The starting design is a nanobody directed at primosomal replication protein N, a bacterial protein from Pseudomonadota that helps restart stalled DNA replication.

Target sequence: MPDNRVVLSGQIVALDPLRFTPAGIPALNLTLGHRSKQVEAGMEREVECEVNVMAMGDLAQQTSRCKIGDGLNVQGFLAKKSRNSSHLVLHANRIELTDSYS

Starting nanobody: QVQLVESGGGLVQPGGSLRLSCAASGFTFDYYVMGWYRQAPGKQRELVARFLNEDFTEYADSVKGRFTISGDNAKNTVYLQMNSLKPEDTAVYYCNAVSWRKYNYRNYYEYWGQGTQVTVSS

Backbone model:
């Protein structure tokens, strides 16, 4: 069984309004800004990226209370934004608020 | 067993007001969204309003500014205050609930009431 598990920490750089799906489930889109130092091929490198995050249901409801600049740790899986898109979205299974991020 | 019980429907003149209530019982789920749909003769059922909490509601464009959804989460009850009623608002109004367990929104459950008739006529 192939794995698709991502854990990413960062700060909220964009936060969309909470919305309902057609079925009535809360949904939330946000952008998580990430900066860290990582080891690649034995060498340390700086990494900086912004990742689109989708939260649904109770996660969406809880996360909608956050604000730009808040630190999050997000666990989930990657999928395309849409069938015809090359852009990826991190679909959150777990979101935790962090006290600090740098 | 989840049950949704509507009340408050009736006959009213154009420009009048009605207040619908929907009481839910038998919920065993952590999370839910309640709302109202309506169906006029010969038309498809359509969303009227949804209520998650005081800060997060949704309205159909045709009722914005005239209808207000509110709720009492402690009693699992939602209300639809319908003001400035028009003949076009004539329909059977159905209470709806969508519920799910924590983190398990893909296995959501959907519940419907029996409906209450609202008639806006001279």
């Amino acid at each position: 069984m192939p794995d698709n598990r991502v854990v990413l920490s960062g700060q909220i750089v964009a936060l969309d309004p909470l919305r309902f799906t057609p079925a009535g489930i809360p949904a939330l889109n946000l952008t998580l800004g990430h900066r860290s130092k990582q080891v690649e091929a034995g060498m340390e490198r700086e990494v900086e990226c912004e990742v689109n995050v989708m939260a649904m249901g109770d996660l969406a409801q809880q996360t909608s209370r956050c604000k730009i600049g808040d630190g999050l740790n997000v666990q989930g899986f990657l999928a395309k934004k849409s069938r015809n898109s090359s852009h990826l979205v991190l679909h959150a299974n777990r979101i935790e608020l962090t006290d600090s991020y740098s | 067993q989840v049950q949704l019980v509507e009340s408050g429907g009736g006959l009213v003149q154009p420009g009048g007001s009605l207040r619908l209530s929907c009481a839910a019982s038998g919920f065993t789920f952590d999370y839910y969204v309640m709302g109202w749909y309506r169906q006029a003769p010969g038309k498809q059922r359509e969303l009227v309003a949804r209520f998650l909490n005081e800060d997060f509601t949704e309205y159909a464009d045709s009722v914005k500014g005239r209808f207000t959804i509110s709720g009492d989460n402690a009693k699992n009850t939602v209300y639809l205050q319908m003001n400035s009623l028009k003949p076009e608002d004539t329909a059977v109004y159905y209470c709806n609930a969508v519920s799910w367990r924590k983190y398990n929104y893909r296995n959501y459950y959907e519940y419907w009431g029996q409906g209450t008739q609202v008639t806006v006529s001279s």

Residues are numbered sequentially along each chain, not by an antibody scheme. Every structure and binding outcome described here is computed, and none has been measured.

The nanobody sits on a stretch of strand and loop from target Leu18 to Pro26, and on a neighbouring segment where Met56 and Gly57 lead into a helix. Target Phe20 is surrounded by binder Val33 from CDR1 and Arg50, Leu52, Phe56 and Glu58 from CDR2, with Arg50 also hydrogen bonding to the backbone of target Pro22. In CDR3, Val98, Trp100 and Tyr108 gather around target Ile25, while Tyr105 rests on target Met56. Target Asp58, in the helix, lies against binder Tyr31 and forms hydrogen bonds with Trp100 and the backbone of Tyr103. Each mutant is made from the running best and compared with it.

The L52R mutation in CDR2 is predicted to impair binding severely. Binder Leu52 lies against target Phe20 and Gln61, whereas the arginine mutant cannot be placed on the target with confidence. A long, charged side chain is probably hard to accommodate where a compact hydrocarbon meets an aromatic ring. The starting design remains the running best.

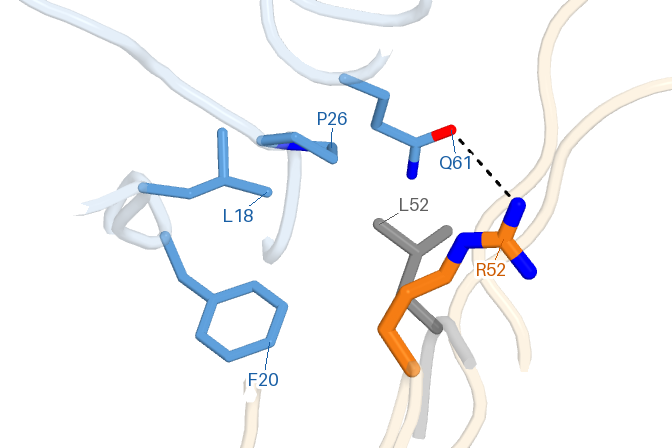
L52R beside target Leu18, Phe20, Pro26 and Gln61, with the old side chain in gray, the new one in orange and target residues in blue. Dashes in these pictures mark polar contacts in a single prediction; the text goes by what most predictions agree on, which may be fewer bonds.

With Y103N in CDR3, the modelled interface improves. Binder Tyr103 touches target Leu59 and hydrogen bonds through its backbone to target Asp58. Asparagine keeps the bond and gives up the Leu59 contact. The ring thus seems dispensable, and a small polar residue may suit the loop better, though the contacts do not account for the gain. Asn103 is carried forward.

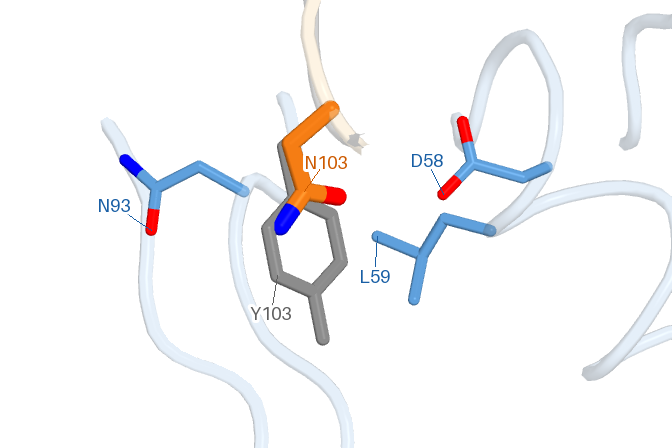
Y103N with target Asp58, Leu59 and Asn93.

For Y105L, also in CDR3, predicted affinity is much lower. In the running best, binder Tyr105 covers target Ile25, Met56 and Gly57, and leucine reaches the same residues, so no lost partner explains the drop. A flat ring may cover this patch more fully than a branched side chain can. Tyrosine stays.

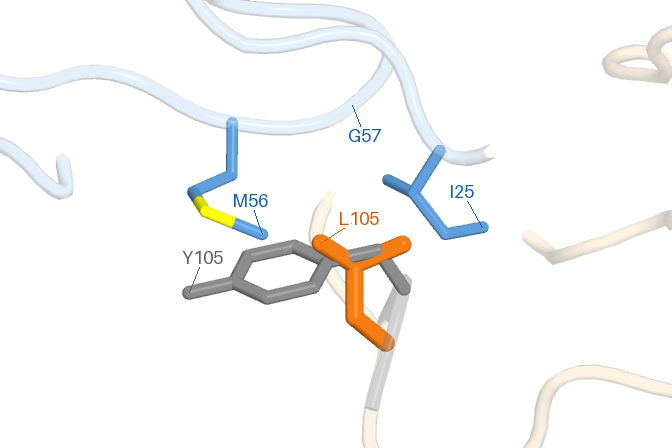
Y105L with target Ile25, Met56 and Gly57.

T57K, in CDR2, leaves predicted binding about the same. Threonine and lysine both only graze target Phe20, which suggests that this binder position is too peripheral for the added length and charge to matter. The mutation is not kept.

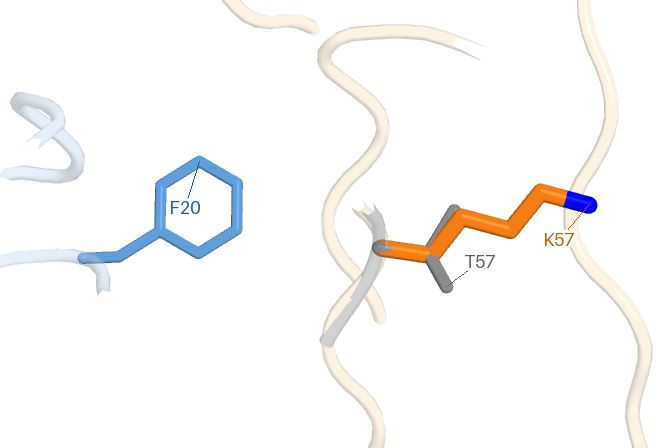
T57K with target Phe20.

The CDR3 mutant Y108W is expected to be a weaker binder. Tryptophan meets target Ala23 and Ile25 just as tyrosine does, but binder Tyr105 loses its own contact with Ile25. The larger ring may disturb the way neighbouring side chains share that residue, and Tyr108 is retained.

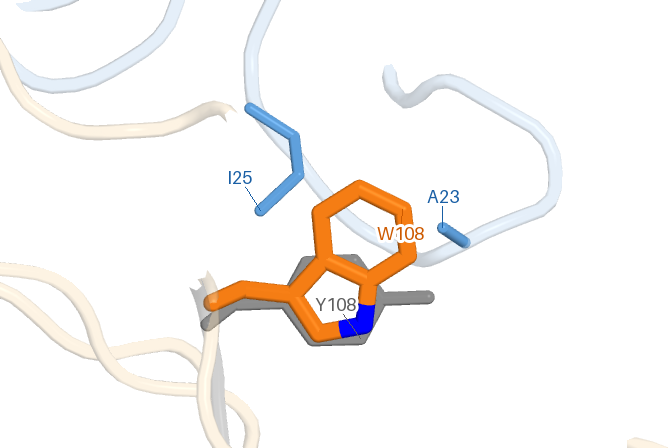
Y108W with target Ala23 and Ile25.

For Y108G at the same position, the predicted effect is strongly negative. Glycine removes the ring that lies on target Ala23 and Ile25, and no reliable binding pose emerges. Lost nonpolar packing and a more flexible backbone could both contribute. The running best is unchanged.

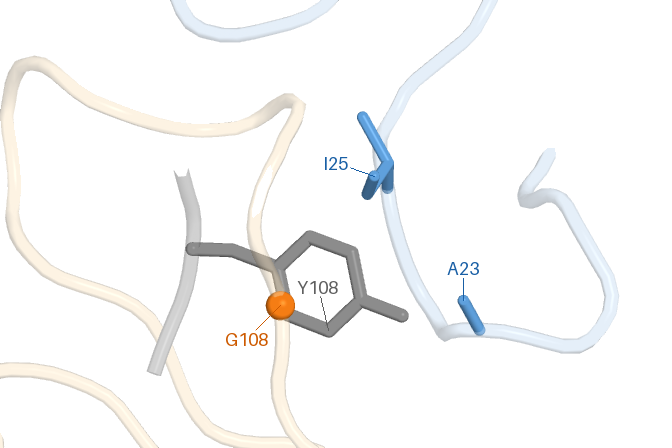
Y108G with target Ala23 and Ile25.

With K102D in CDR3, the modelled interface deteriorates sharply. Binder Lys102 only brushes target Asp58, yet the aspartate mutant has no dependable placement. Charge acts beyond direct contact, so exchanging a positive group for a negative one near an acidic residue plausibly turns attraction into repulsion. Lysine stays.

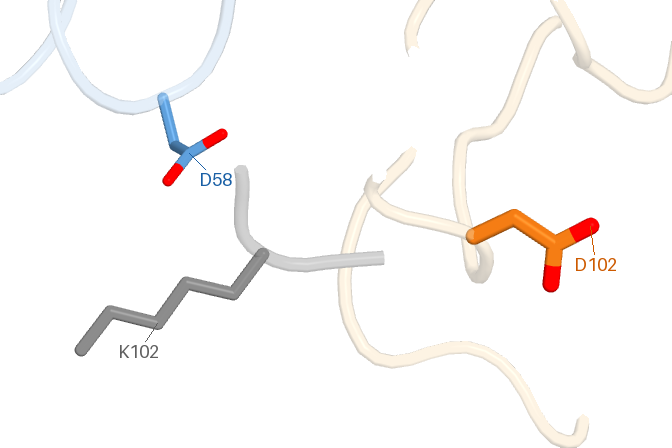
K102D laid onto the earlier design's pose, with target Asp58.

F56H, in CDR2, is predicted to improve binding. In the running best, binder Phe56 rests on target Leu18. Histidine preserves that contact and also lies against target Ser64 in the helix, forming a hydrogen bond with it, while binder Leu52 gains contact with target Pro26. A ring with polar nitrogens appears well suited to a spot between a leucine and a hydroxyl group. His56 joins Asn103 in the running best.

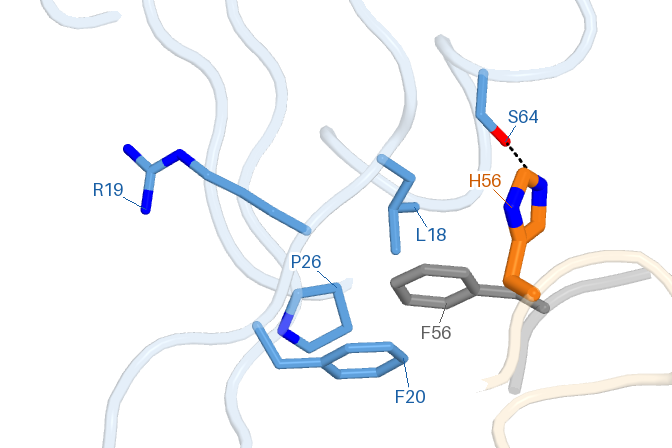
F56H with target Leu18, Arg19, Phe20, Pro26 and Ser64.

Predicted affinity is essentially unchanged by K102R. Arginine, like lysine, makes only glancing contact with target Asp58. Set beside the aspartate mutant, this suggests that positive charge matters more here than the shape of the group carrying it. Lys102 is retained.

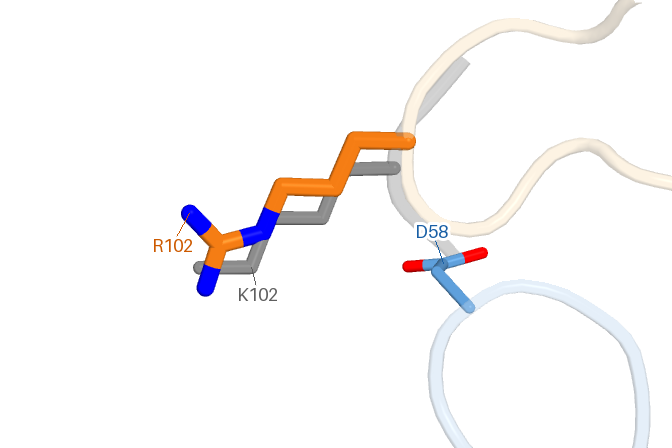
K102R with target Asp58.

E58D, in the binder's CDR2, has a neutral predicted effect. The shorter acid still sits against target Phe20, and binder Arg50 gains a hydrogen bond to the backbone of target Thr21. That bond brings no evident net benefit, so a new contact alone is not proof of progress. Binder Glu58 stays.

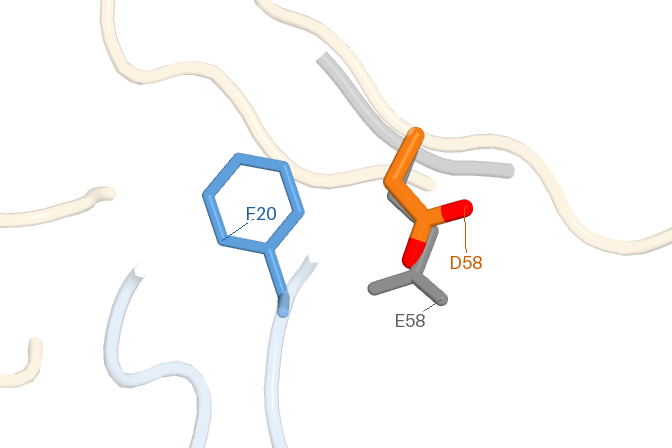
The binder's E58D mutation with target Phe20.

With N104S in CDR3, the modelled interface neither improves nor deteriorates appreciably. Asparagine has only a marginal contact with target Asp58, and serine has no persistent contact with the target. There seems to be little to lose in this exchange, and the running best keeps Asn104.

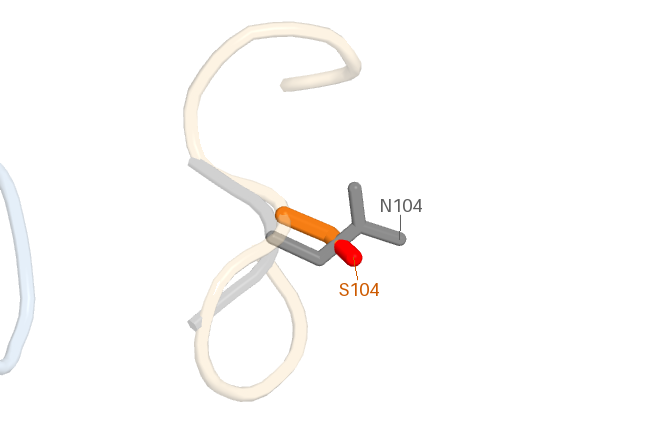
N104S, with no target residue close enough to be drawn.

K102Y is expected to make a much weaker binder. The lysine at the fringe of target Asp58 gives way to an uncharged ring, and the position of the nanobody becomes uncertain. Bulk may play a part, but the simplest reading of the aspartate, arginine and tyrosine mutants together is that this position needs a positive charge. Lysine remains.

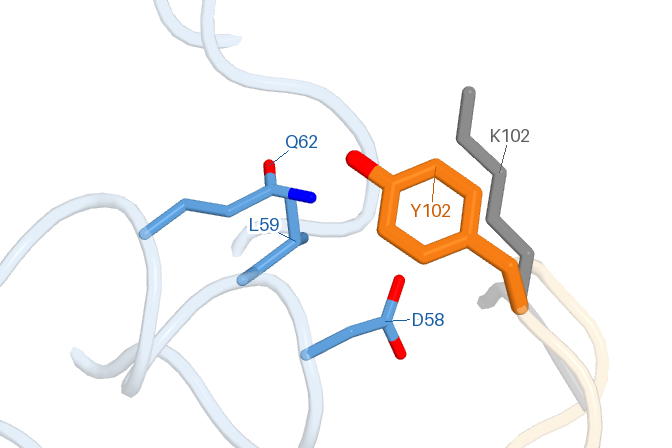
K102Y laid onto the earlier design's pose, with target Asp58, Leu59 and Gln62.

The predicted effect of L52G is strongly negative. Binder Leu52 by now touches target Leu18, Phe20, Pro26 and Gln61, and with glycine the complex has no trustworthy pose. Since arginine also fares badly, the site appears to need a nonpolar side chain of moderate size to fill the space among these residues. Leucine is kept.

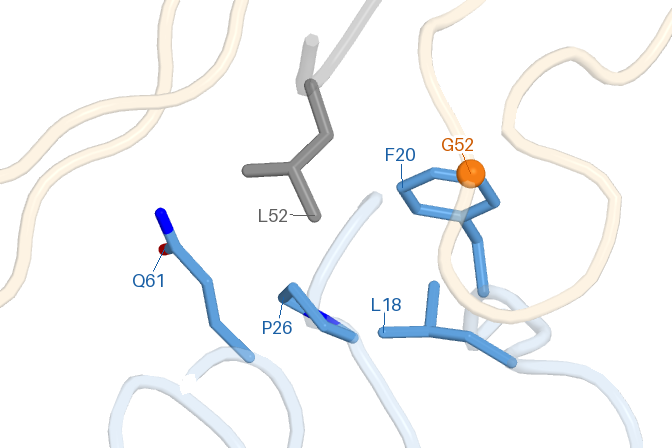
L52G laid onto the earlier design's pose, with target Leu18, Phe20, Pro26 and Gln61.

For Y105W, predicted affinity is higher. Tryptophan lies on target Ile25, Met56 and Gly57, the same partners that tyrosine has, so the list of contacts does not explain the gain. The order of leucine, then tyrosine, then tryptophan suggests that a broader aromatic face is better here, perhaps because glycine leaves the target backbone open to close approach. Trp105 enters the running best.

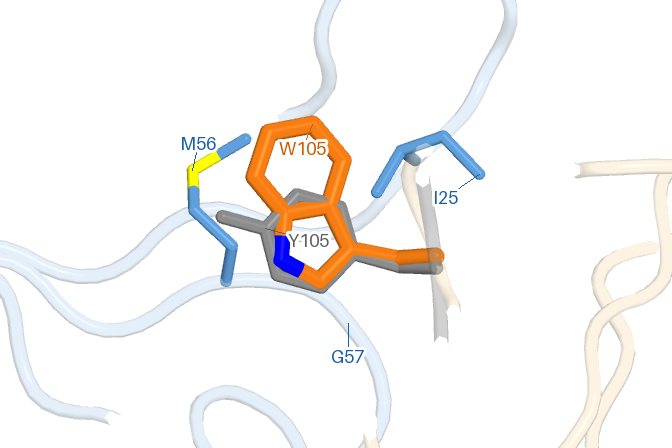
Y105W with target Ile25, Met56 and Gly57.

V98W, in CDR3, is predicted to impair binding greatly. Valine sits against target Ile25, which binder Trp100, Trp105 and Tyr108 also touch, and the tryptophan mutant yields no convincing pose. There is probably no room for another large ring in this cluster. Val98 stays.

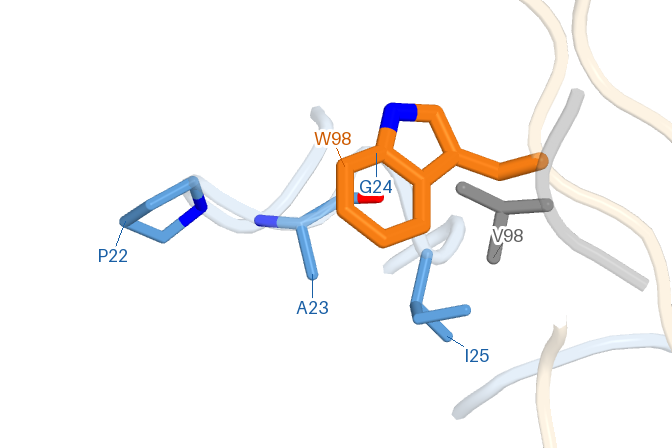
V98W with target Pro22, Ala23, Gly24 and Ile25.

With Y108V, the modelled interface deteriorates. Valine holds on to target Ile25 but loses Ala23, and a new contact between binder Val98 and target Gly24 does not make up the difference. Tyrosine seems the best fit of the residues tried, spanning Ala23 and Ile25 without the apparent crowding of tryptophan, and it is retained.

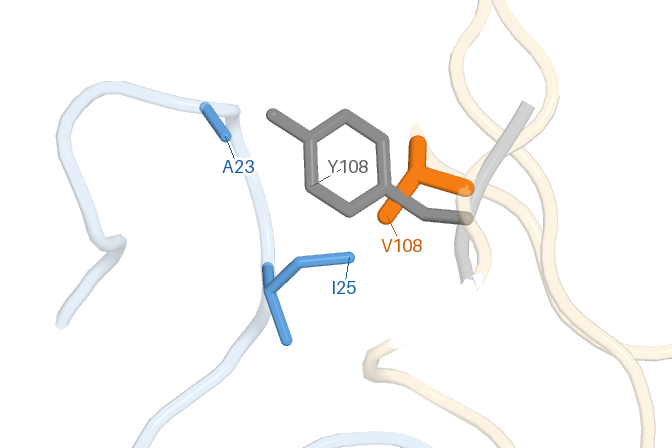
Y108V with target Ala23 and Ile25.

The W100L mutant, in CDR3, is expected to be a far weaker binder. Trp100 stretches across target Ile25, Pro26, Gly57 and Asp58 and hydrogen bonds to Asp58, linking both segments of the site. With leucine, no pose can be assigned confidently. Hydrophobicity alone appears insufficient, since leucine has neither the broad ring nor a side-chain hydrogen bond donor. Tryptophan stays.

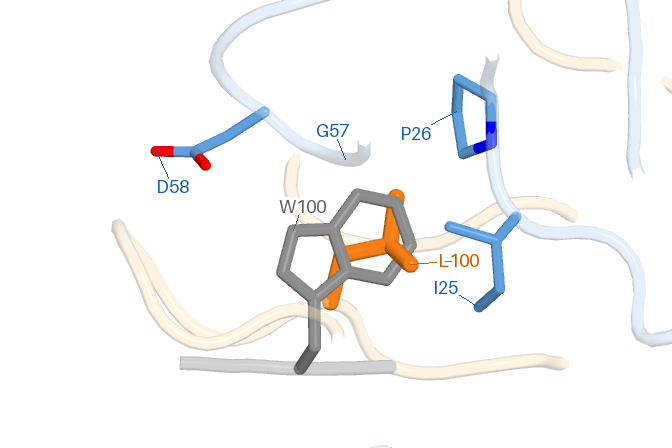
W100L with target Ile25, Pro26, Gly57 and Asp58.

For W100G, predicted affinity is far lower. Glycine makes no lasting contact with the target, so the packing and hydrogen bond of Trp100 are gone. Binder His56 also loses both its packing and its hydrogen bond with target Ser64, suggesting that Trp100 helps seat the whole nanobody. The mutation is not carried forward.

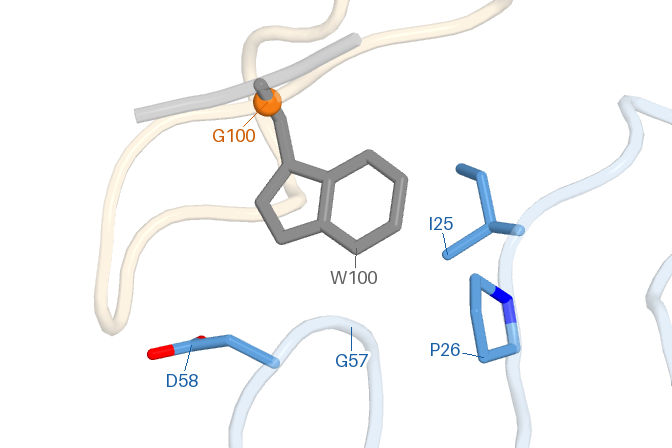
W100G with target Ile25, Pro26, Gly57 and Asp58.

The best design overall carries Y103N, F56H and Y105W. It is predicted to bind far better than the starting design, and its interface is modelled with confidence.

Final nanobody: QVQLVESGGGLVQPGGSLRLSCAASGFTFDYYVMGWYRQAPGKQRELVARFLNEDHTEYADSVKGRFTISGDNAKNTVYLQMNSLKPEDTAVYYCNAVSWRKNNWRNYYEYWGQGTQVTVSS

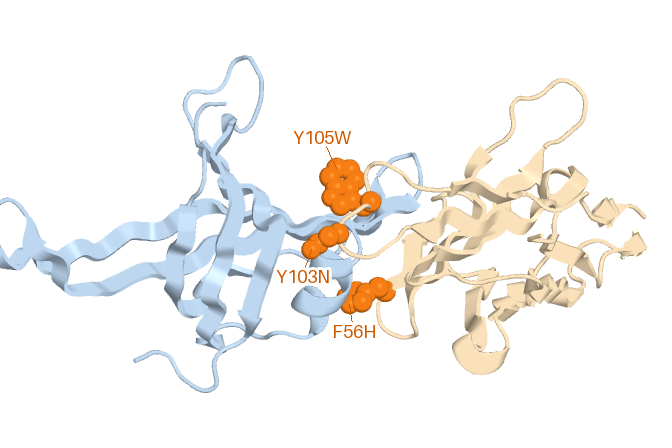
The whole final complex, with the target in pale blue, the binder in pale orange and the side chains that differ from the start as orange spheres.

The predictions favor a binder that covers the nonpolar surface around target Phe20, Ile25 and Pro26 while offering polar partners to target Asp58 and Ser64. In CDR3, that means tryptophan at position 100 to bridge the site and bond to Asp58, a broad aromatic at 105 over Met56 and Gly57, and tyrosine at 108 against Ala23 and Ile25, with compact Val98 alongside. Near target Asp58, they favor lysine or arginine at binder position 102, and asparagine over tyrosine at 103, where the backbone supplies the hydrogen bond. In CDR2, they favor leucine at 52 against Phe20 and histidine at 56 between Leu18 and Ser64. Binder Tyr31, Val33 and Arg50 keep their contacts in the final model, but are untested by mutation.

The changes to avoid, by the same predictions, are arginine or glycine at binder position 52, extra bulk at 98 or 108, smaller side chains at 100, 105 or 108, and loss of the positive charge at 102. Binder positions 57, 58 and 104 tolerate the substitutions tried, with no clear predicted gain.